# Antibody Fv variants against a CRM domain-containing protein

Target, a CRM domain-containing protein from Acidobacteriota: MLTPRQRQHLKAKAHPLKANVHIGKAGLTDALAQELDVMLESLELMKLRLNQNTPEDEASAVEALTAKVPGLEVVRVLGHTVLVFRASRNKPTAYPLP

Starting Fv: VH: QVQLQESGPGLVKPSETLSLTCTVSGFKISDHKWHWVRQAPGKGLEWLGVIDVYEGPDYNTPFTSRLTISVDTSKNQFSLKLSSVTAADTAVYYCARETLMSLDHWGQGTLVTVSS VL: EIVLTQSPDFQSVTPKEKVTITCRASQSVKYFLHWYQQKPDQSPKLLIKHATYLLSGIPSRFSGSGSGTDFTLTINSLEAEDAATYYCQQSYEYPHTFGQGTKLEIK

Computed backbone of the complex, before any changes:
């Protein structure tokens, strides 16, 4: 569980990032969760977009992400944008936490 | 079945604006990012830019002053306008869909010739 | 801007031979390197995404390897229909960039 200080640190690092992934009508499928696992291992910090046609609201999206992608932390939900973080399992993180 | 289709004038005069539209079927425009890529005759692929309905466009550096990429969600289309064209802008123009950071669907391309 | 340099620019190849095409990035693109095939008068076609992932419907003689700055596309027993131009492309950062292309022809 990220601390408030750690969340603020990651939000600052994430400011210039663009969303790489849209979660649309099908929601967070197992196939998408597998792709997110691979992407997080490389990117560590990334933005997702909850499209208007998704069945996921904020709370259900947070629950699904944390359940389906091991070790994923939701840093922030702002509008339809979800900021997620997971330090690399295989290399030193680019985002050391305070 | 064609899922991305470029359309627009095949001939444009120098100094005028090149205008193209990509019509998308089978996908909702708001669910993906959408790219324009061009290829001058006999040359390689050149990335022009991308649009996300929610985050807006990003452009390749040489084109930031001349290029506009826009989206019309009601028509499920996205568009390219390139101003002040020269013969160097003669190319086949492709629209493409991005899924998970790769371009997995491409239009068939449309040749635009810039000539007096 | 990340420059992608392919090698060779051109290769004339006998069918059944193994073909290796390389793509070198001027800085790390991690796994976000993709390979496209373009046959004459056709649109590019995505073959391999994320350096190594072979798309459904692409023949198993195609494979990709590498990460970071050095990437390889391999065609393990060239077929006549593989005569095309091959491009690498990075999507790690904007602006996205393509390699200059590698044209394969059949002897």
């Amino acid at each position: 569980m990220l601390t408030p200080r750690q969340r603020q640190h990651l939000k600052a690092k994430a400011h210039p990032l663009k969303a790489n992934v849209h979660i649309g009508k099908a929601g967070l499928t197992d196939a998408l969760a597998q792709e997110l696992d691979v992407m997080l291992e490389s990117l560590e910090l990334m933005k997702l977009r909850l499209n208007q046609n998704t069945p996921e609201d904020e709370a259900s999206a947070v629950e699904a992400l944390t359940a389906k992608v091991p070790g994923l932390e939701v840093v922030r939900v702002l509008g339809h944008t979800v900021l997620v973080f997971r330090a690399s399992r295989n290399k030193p993180t680019a985002y050391p936490l305070p | 079945q064609v899922q991305l289709q470029e359309s627009g004038p095949g001939l444009v005069k120098p100094s005028e604006t090149l205008s193209l539209t990509c019509t998308v079927s089978g996908f909702k425009i708001s669910d993906h990012k959408w790219h324009w890529v061009r290829q001058a005759p006999g040359k390689g692929l050149e990335w022009l830019g991308v649009i996300d309905v929610y985050e807006g466009p990003d452009y390749n550096t040489p084109f930031t002053s001349r290029l506009t990429i826009s989206v019309d969600t009601s028509k499920n289309q996205f568009s390219l306008k390139l101003s002040s064209v020269t013969a160097a802008d003669t190319a086949v123009y492709y629209c493409a869909r991005e899924t998970l950071m790769s371009l997995d669907h491409w239009g068939q391309g449309t040749l635009v010739t810039v000539s007096s | 801007e990340i420059v992608l340099t392919q090698s060779p620019d051109f290769q004339s190849v006998t069918p059944k031979e193994k073909v290796t095409i390389t793509c070198r990035a001027s800085q790390s693109v991690k796994y976000f390197l993709h390979w496209y095939q373009q046959k004459p008068d056709q649109s590019p076609k995505l073959l391999i995404k994320h350096a190594t992932y072979l798309l459904s419907g692409i023949p198993s003689r195609f494979s990709g390897s590498g990460s970071g700055t050095d990437f390889t596309l391999t065609i393990n027993s060239l077929e006549a229909e593989d005569a095309a131009t091959y491009y690498c492309q990075q999507s790690y950062e904007y602006p996205h960039t393509f390699g200059q292309g590698t044209k394969l022809e059949i002897k």

The site combined a helical face (target Glu35, Met39, Ser42 and Leu43) with a mostly polar stretch of loops and strands (target Lys18 to His22 and Arg49 to Asn53). VL and CDR-H3 covered the helix, while CDR-H1 and CDR-H2 faced the polar stretch.

All structures and outcomes here were computed, and none was measured in an experiment. Binder residues are marked VH or VL and numbered sequentially along each chain. Each round mutated the baseline, the best design up to that point.

## The Lys18 loop and the flanking aromatics

In round 1, where VH Asp58→Glu was made, predicted affinity slipped. The aspartate, in CDR-H2, had formed a salt bridge with target Lys18. Glutamate kept the charge but was longer, so reach may have mattered, although the variant could not be placed reliably enough to tell.

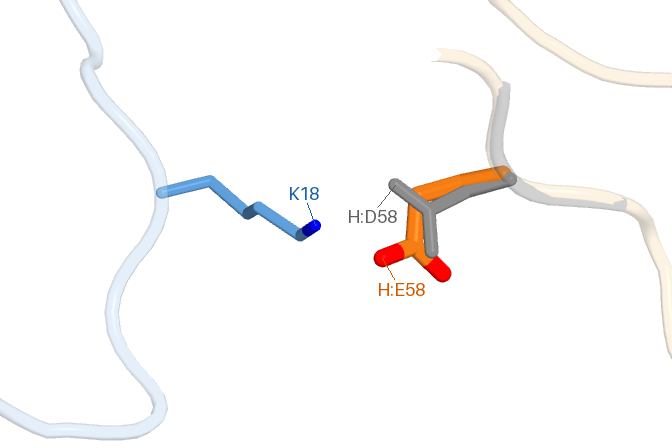
VH Asp58→Glu near target Lys18, with the old side chain in gray, the new one in orange and the target in blue. Each close-up shows one of several predicted models, with close polar atoms joined by dashes; the description keeps to bonds found in a majority of the models.

Round 2 paired VH Tyr54→Asn with VL Phe32→Tyr, which lowered predicted affinity. VH Tyr54 had rested against target His22 and Arg49, and VL Phe32 against target Ser42 and Leu43. The new arrangement was uncertain, and either the lost ring or the added hydroxyl could have been responsible.

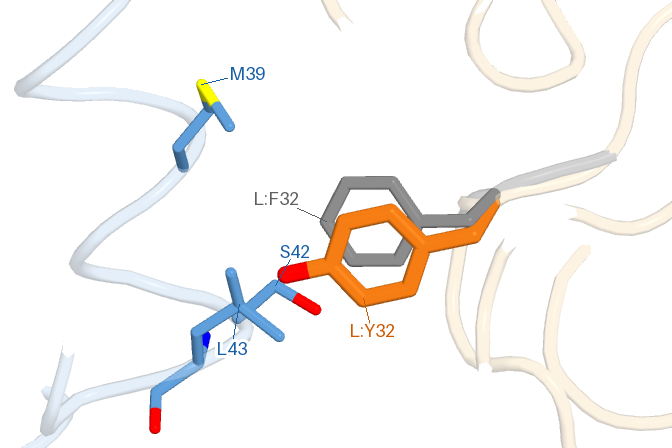
VL Phe32→Tyr, overlaid on the earlier design's pose, with target Met39, Ser42 and Leu43.

In round 3, the VH Asp58→Ile variant's modelled binding fell far short of the baseline. Isoleucine could not pair with the charge of target Lys18, a plausible cause, though no dependable structure showed it.

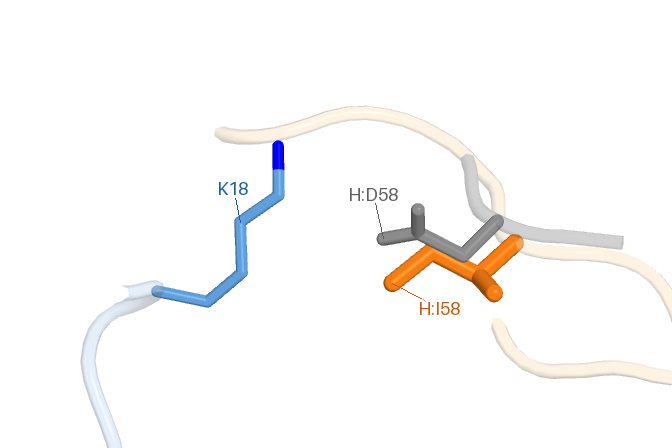
VH Asp58→Ile with target Lys18.

Round 4's variant, VH Asp31→Leu with VH Tyr54→His, was predicted to be a far worse binder than the baseline. Leucine's side chain could not reproduce the aspartate's hydrogen bonds to target Asn51 and Asn53, and histidine offered target His22 and Arg49 a smaller ring. The geometry was unresolved, and the two effects could not be separated.

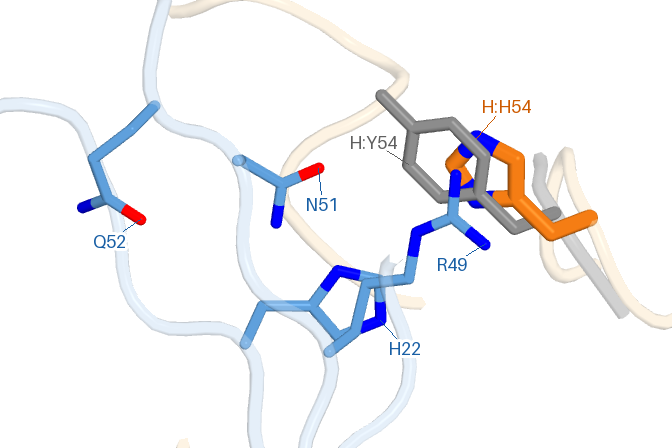
VH Tyr54→His with target His22, Arg49, Asn51 and Gln52.

## The charges around Glu35 and Arg49

In round 5, predicted binding after VL Lys49→Arg and VL Tyr53→Arg was stronger. The salt bridge to target Glu35 passed from framework position VL 49 to VL Arg53 in CDR-L2, where tyrosine had made no lasting contact. VL His50 also settled against target Met39, and VL Lys30 no longer lay near the like charge of target Lys91. Any of these shifts may have helped, and both mutations were carried forward.

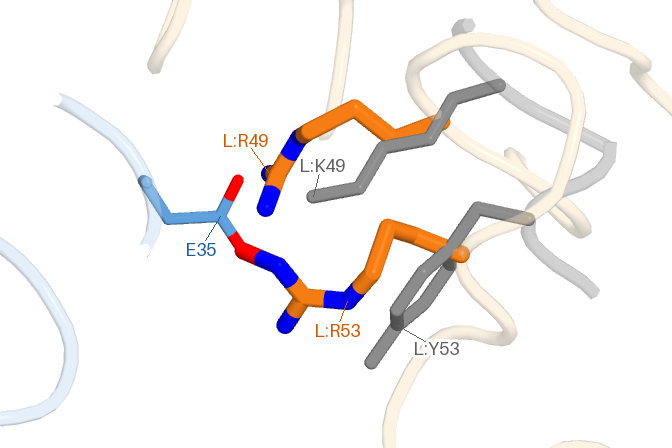
VL Tyr53→Arg and VL Lys49→Arg with target Glu35.

In round 6, where VH Glu55→Asp and the reversal VL Arg49→Lys were made, computed affinity climbed. VH Asp55 still touched target Lys18 but exchanged the contacts with target Ala19 for a salt bridge to target Arg49. VL Lys49 joined VL Arg53 at target Glu35. The added charge pairing probably outweighed the return of VL Lys30 toward target Lys91, and this variant became the baseline.

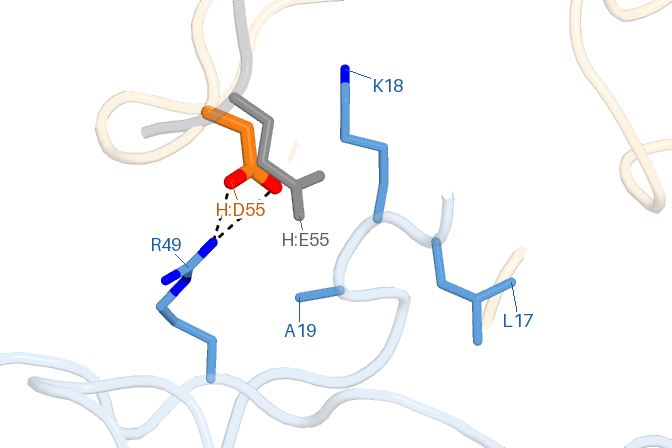
VH Glu55→Asp with target Lys18, Ala19 and Arg49.

## Ser42 and the heavy-chain loops

Round 7 introduced VL Tyr31→Ile, which raised predicted affinity greatly. The CDR-L1 tyrosine had only grazed target Ser42, whereas isoleucine packed against it, and VH Leu100 gained contact with target Met39. The compact, branched side chain seemed to let the Fv sit more snugly on the helix. The mutation was kept.

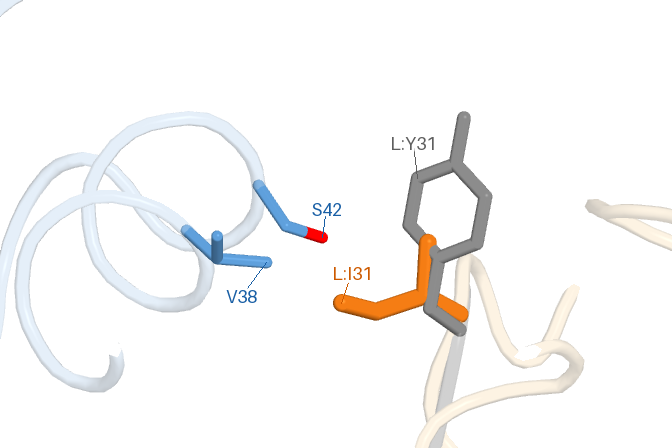
VL Tyr31→Ile with target Val38 and Ser42.

In round 8, the VH Gly56→Pro variant's modelled binding roughly paralleled the baseline. Glycine had made no consistent contact and proline merely brushed target Lys18, so stiffening CDR-H2 here apparently offered little. Glycine stayed.

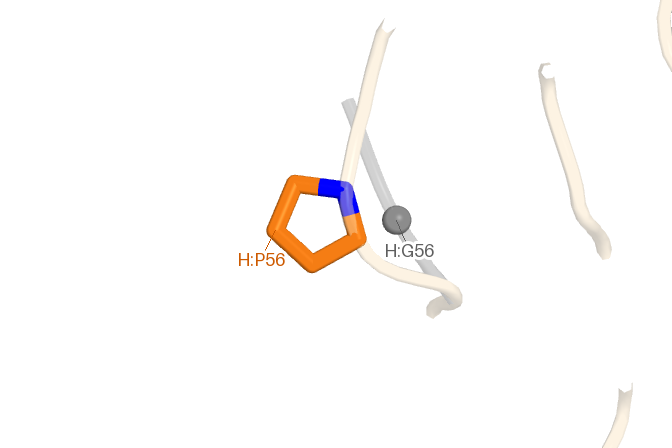
VH Gly56→Pro, with no target residue near enough to draw.

Round 9's variant, VH Asp31→Gln with VH Met101→His, was a far worse predicted binder than the baseline. The aspartate's backbone and side-chain hydrogen bonds with target His22, Asn51 and Asn53 gave way to glancing contacts, though VH Ser30 and VH Tyr54 picked up bonds nearby. VH His101 stayed against target Met39 and hydrogen-bonded to target Asn20, where methionine had packed. The disrupted CDR-H1 network was a plausible cause, but neither mutation was tested alone.

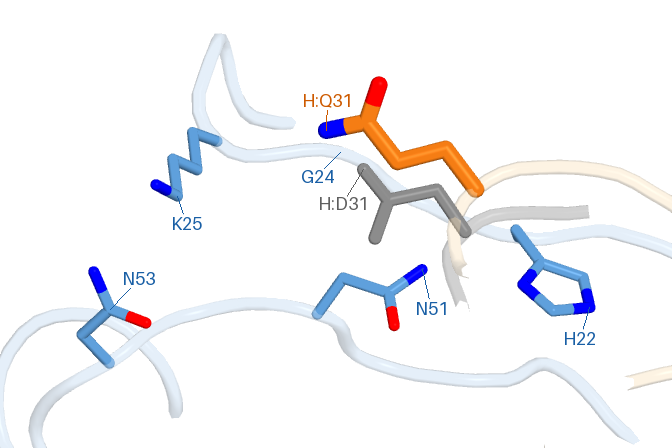
VH Asp31→Gln with target His22, Gly24, Lys25, Asn51 and Asn53.

## The Met39–Leu43 face

In round 10, predicted binding after VL Phe32→Arg was much weaker. The ring had covered target Met39, Ser42 and Leu43. No trustworthy placement emerged for the variant, but a flexible, charged side chain was probably a poor partner for this largely nonpolar patch.

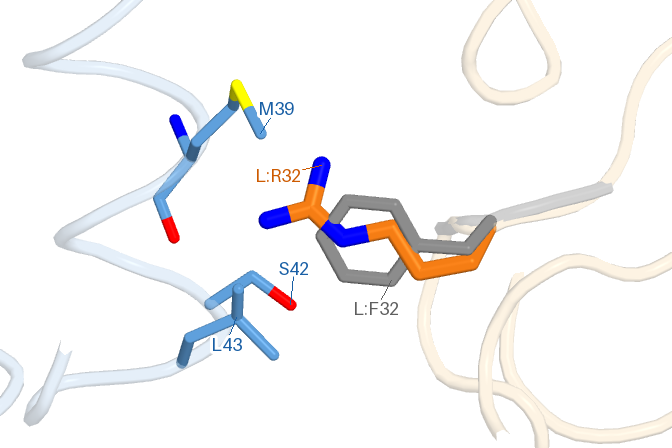
VL Phe32→Arg, overlaid on the earlier design's pose, with target Met39, Ser42 and Leu43.

In round 11, where VL Phe32→Leu was made, computed affinity dropped steeply. Leucine reached only target Leu43. VL Lys30 also moved onto that residue, but VH Leu100 lost target Met39. Hydrophobicity alone appeared insufficient without the breadth of the ring.

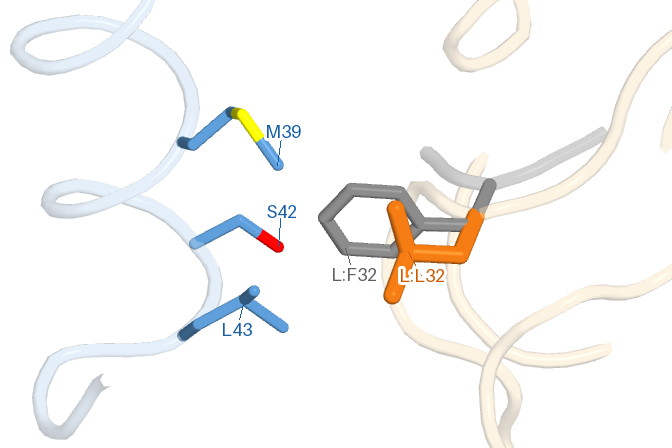
VL Phe32→Leu with target Met39, Ser42 and Leu43.

Round 12 combined VL Phe32→Asp with VL Tyr92→Lys, which sharply lowered predicted affinity. Both rings, from CDR-L1 and CDR-L3, had leaned on target Leu43. Replacing them with charges presumably removed that packing, although the modelled complex was too uncertain to confirm it.

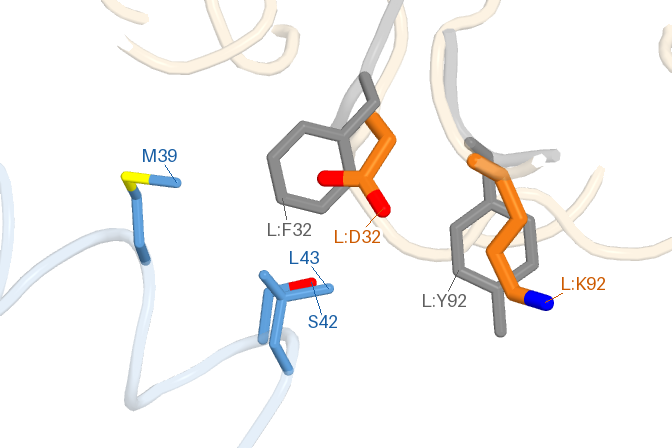
VL Phe32→Asp and VL Tyr92→Lys with target Met39, Ser42 and Leu43.

## The Asn51 loop, the strands and the adjoining helix

In round 13, the VH Ser30→Tyr variant's predicted binding was about level with the baseline. Serine had skimmed target His22 and Asn51. Tyrosine made a backbone hydrogen bond to target Asn51 and lay against target Gln52 and Asn53, while VH Tyr54 gained contacts with target His22 and Gln52. The contacts did not explain the lack of benefit, and the mutation was not kept.

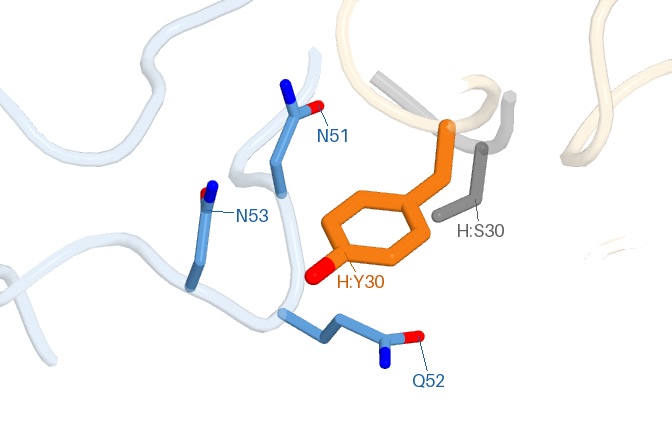
VH Ser30→Tyr with target Asn51, Gln52 and Asn53.

Round 14's VH Leu100→Phe variant was modelled as about as good a binder as the baseline. The CDR-H3 ring retained target Val21, Glu35 and Met39 and extended to target Leu32. VL Arg53 reached target Val38, but VL His50 left target Met39, so gains and losses may have cancelled. Leucine stayed.

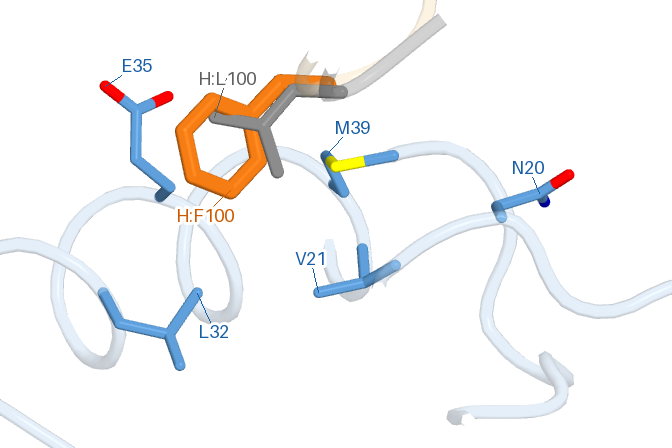
VH Leu100→Phe with target Val21, Leu32, Glu35 and Met39.

In round 15, expected binding after VH Asp55→Glu and VH Thr99→Ala was about the same. Glutamate kept the contact with target Lys18 and the bridge to target Arg49, adding a hydrogen bond to the backbone of target Ala19. Neither residue at VH 99 engaged the target consistently. Either acid seemed workable at VH 55, and the baseline stood.

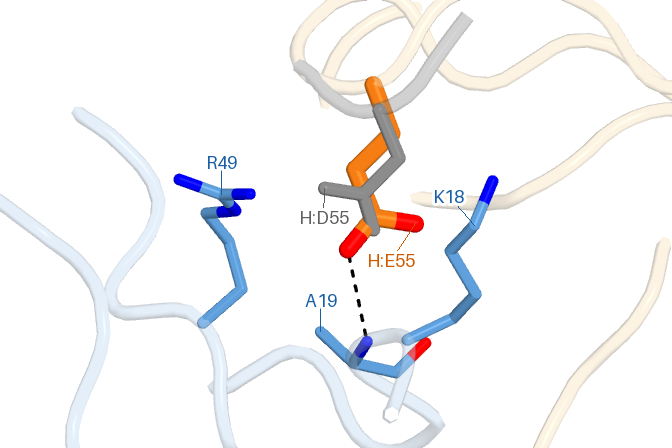
VH Asp55→Glu with target Lys18, Ala19 and Arg49.

In round 16, where VH Tyr54→Asp was made, predicted affinity was essentially preserved. Aspartate remained against target Arg49 and added a salt bridge to it, but hydrogen bonds from VH Asp31 to target Asn51 and from VH Asp52 to target His22 were lost. This apparently even trade was not adopted.

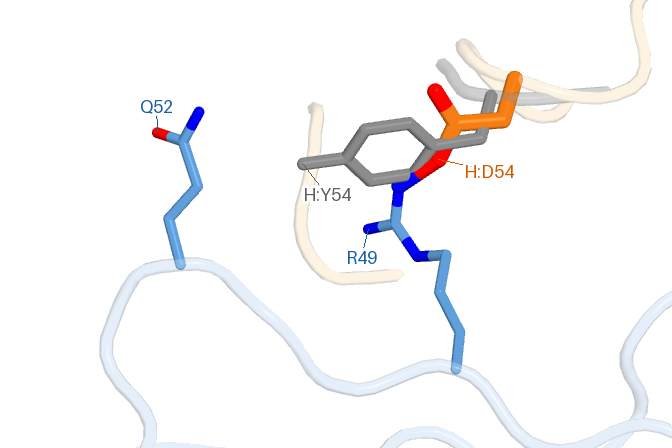
VH Tyr54→Asp with target Arg49 and Gln52.

Round 17 made VH Lys33→Arg and VH Leu100→Ser, which left computed affinity roughly unchanged. Arginine kept the hydrogen bond to the backbone of target Ala19 and also touched target His22. Serine gave up target Val21, stayed against target Glu35 and Met39, and hydrogen-bonded to the glutamate, which lost its bridge to VL Arg53. New links from VH Asp52 to target Arg49 and from VH Tyr54 to target Asn51 may have compensated. Neither mutation was retained.

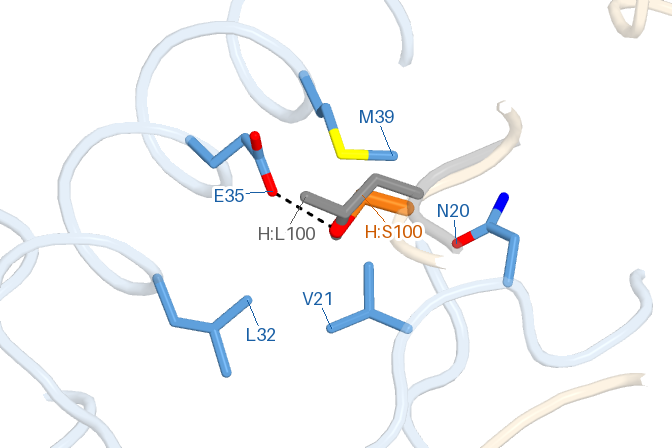
VH Leu100→Ser with target Val21, Glu35 and Met39.

In round 18, the variant with VH His32→Gly and VL Phe32→Ser greatly underperformed the baseline in predicted binding. VH position 32 only brushed target His22, before and after. VL Ser32 kept just a trace of contact with target Leu43, onto which VH Met101 shifted, and VH Asp31 lost a hydrogen bond to target Asn51. The missing phenyl ring fitted the earlier results, though the glycine may have contributed.

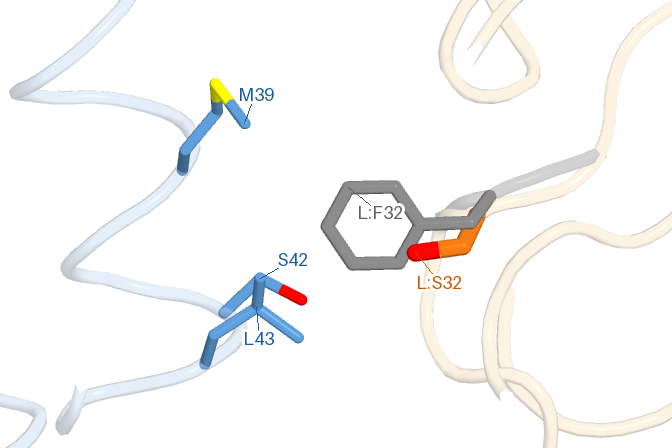
VL Phe32→Ser with target Met39, Ser42 and Leu43.

## The whole interface

The best design was the one from round 7, which differed from the start by VH Glu55→Asp, VL Tyr31→Ile and VL Tyr53→Arg. Its predicted binding was far better than the start's, and its interface was modelled with confidence.

Final Fv: VH: QVQLQESGPGLVKPSETLSLTCTVSGFKISDHKWHWVRQAPGKGLEWLGVIDVYDGPDYNTPFTSRLTISVDTSKNQFSLKLSSVTAADTAVYYCARETLMSLDHWGQGTLVTVSS VL: EIVLTQSPDFQSVTPKEKVTITCRASQSVKIFLHWYQQKPDQSPKLLIKHATRLLSGIPSRFSGSGSGTDFTLTINSLEAEDAATYYCQQSYEYPHTFGQGTKLEIK

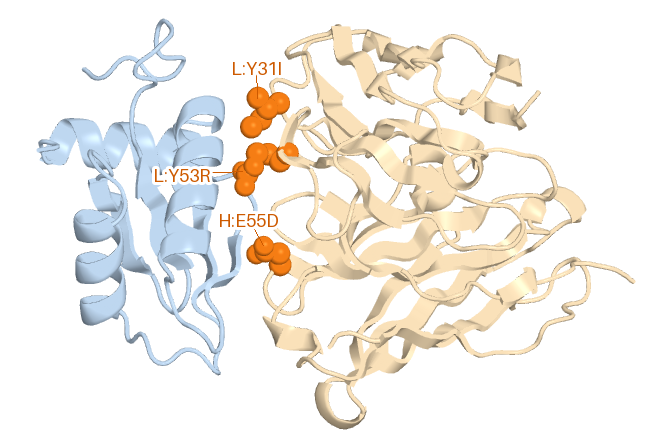
The final complex, with the target in pale blue, the binder in pale orange and side chains that differ from the start as orange spheres.

On the helix, the predictions favored well-fitted nonpolar side chains: phenylalanine at VL 32 across target Met39, Ser42 and Leu43, and isoleucine at VL 31 beside it. VL Tyr92, VL His50 and VH Met101 completed that packing, though none was varied alone.

Around it, they favored complementary charges and short polar side chains. These were aspartate at VH 58 for target Lys18, an acid at VH 55 for target Arg49, VL Lys49 and VL Arg53 for target Glu35, and VH Asp31 for target Asn51 and Asn53. Of these, only VH 58 was tested by single mutations.

The changes to avoid were smaller or charged residues at VL 32, a longer or nonpolar residue at VH 58, and probably replacement of VH Asp31. VH 30, 54, 56 and 100 tolerated some substitution, but extra contacts there did not by themselves improve predicted binding.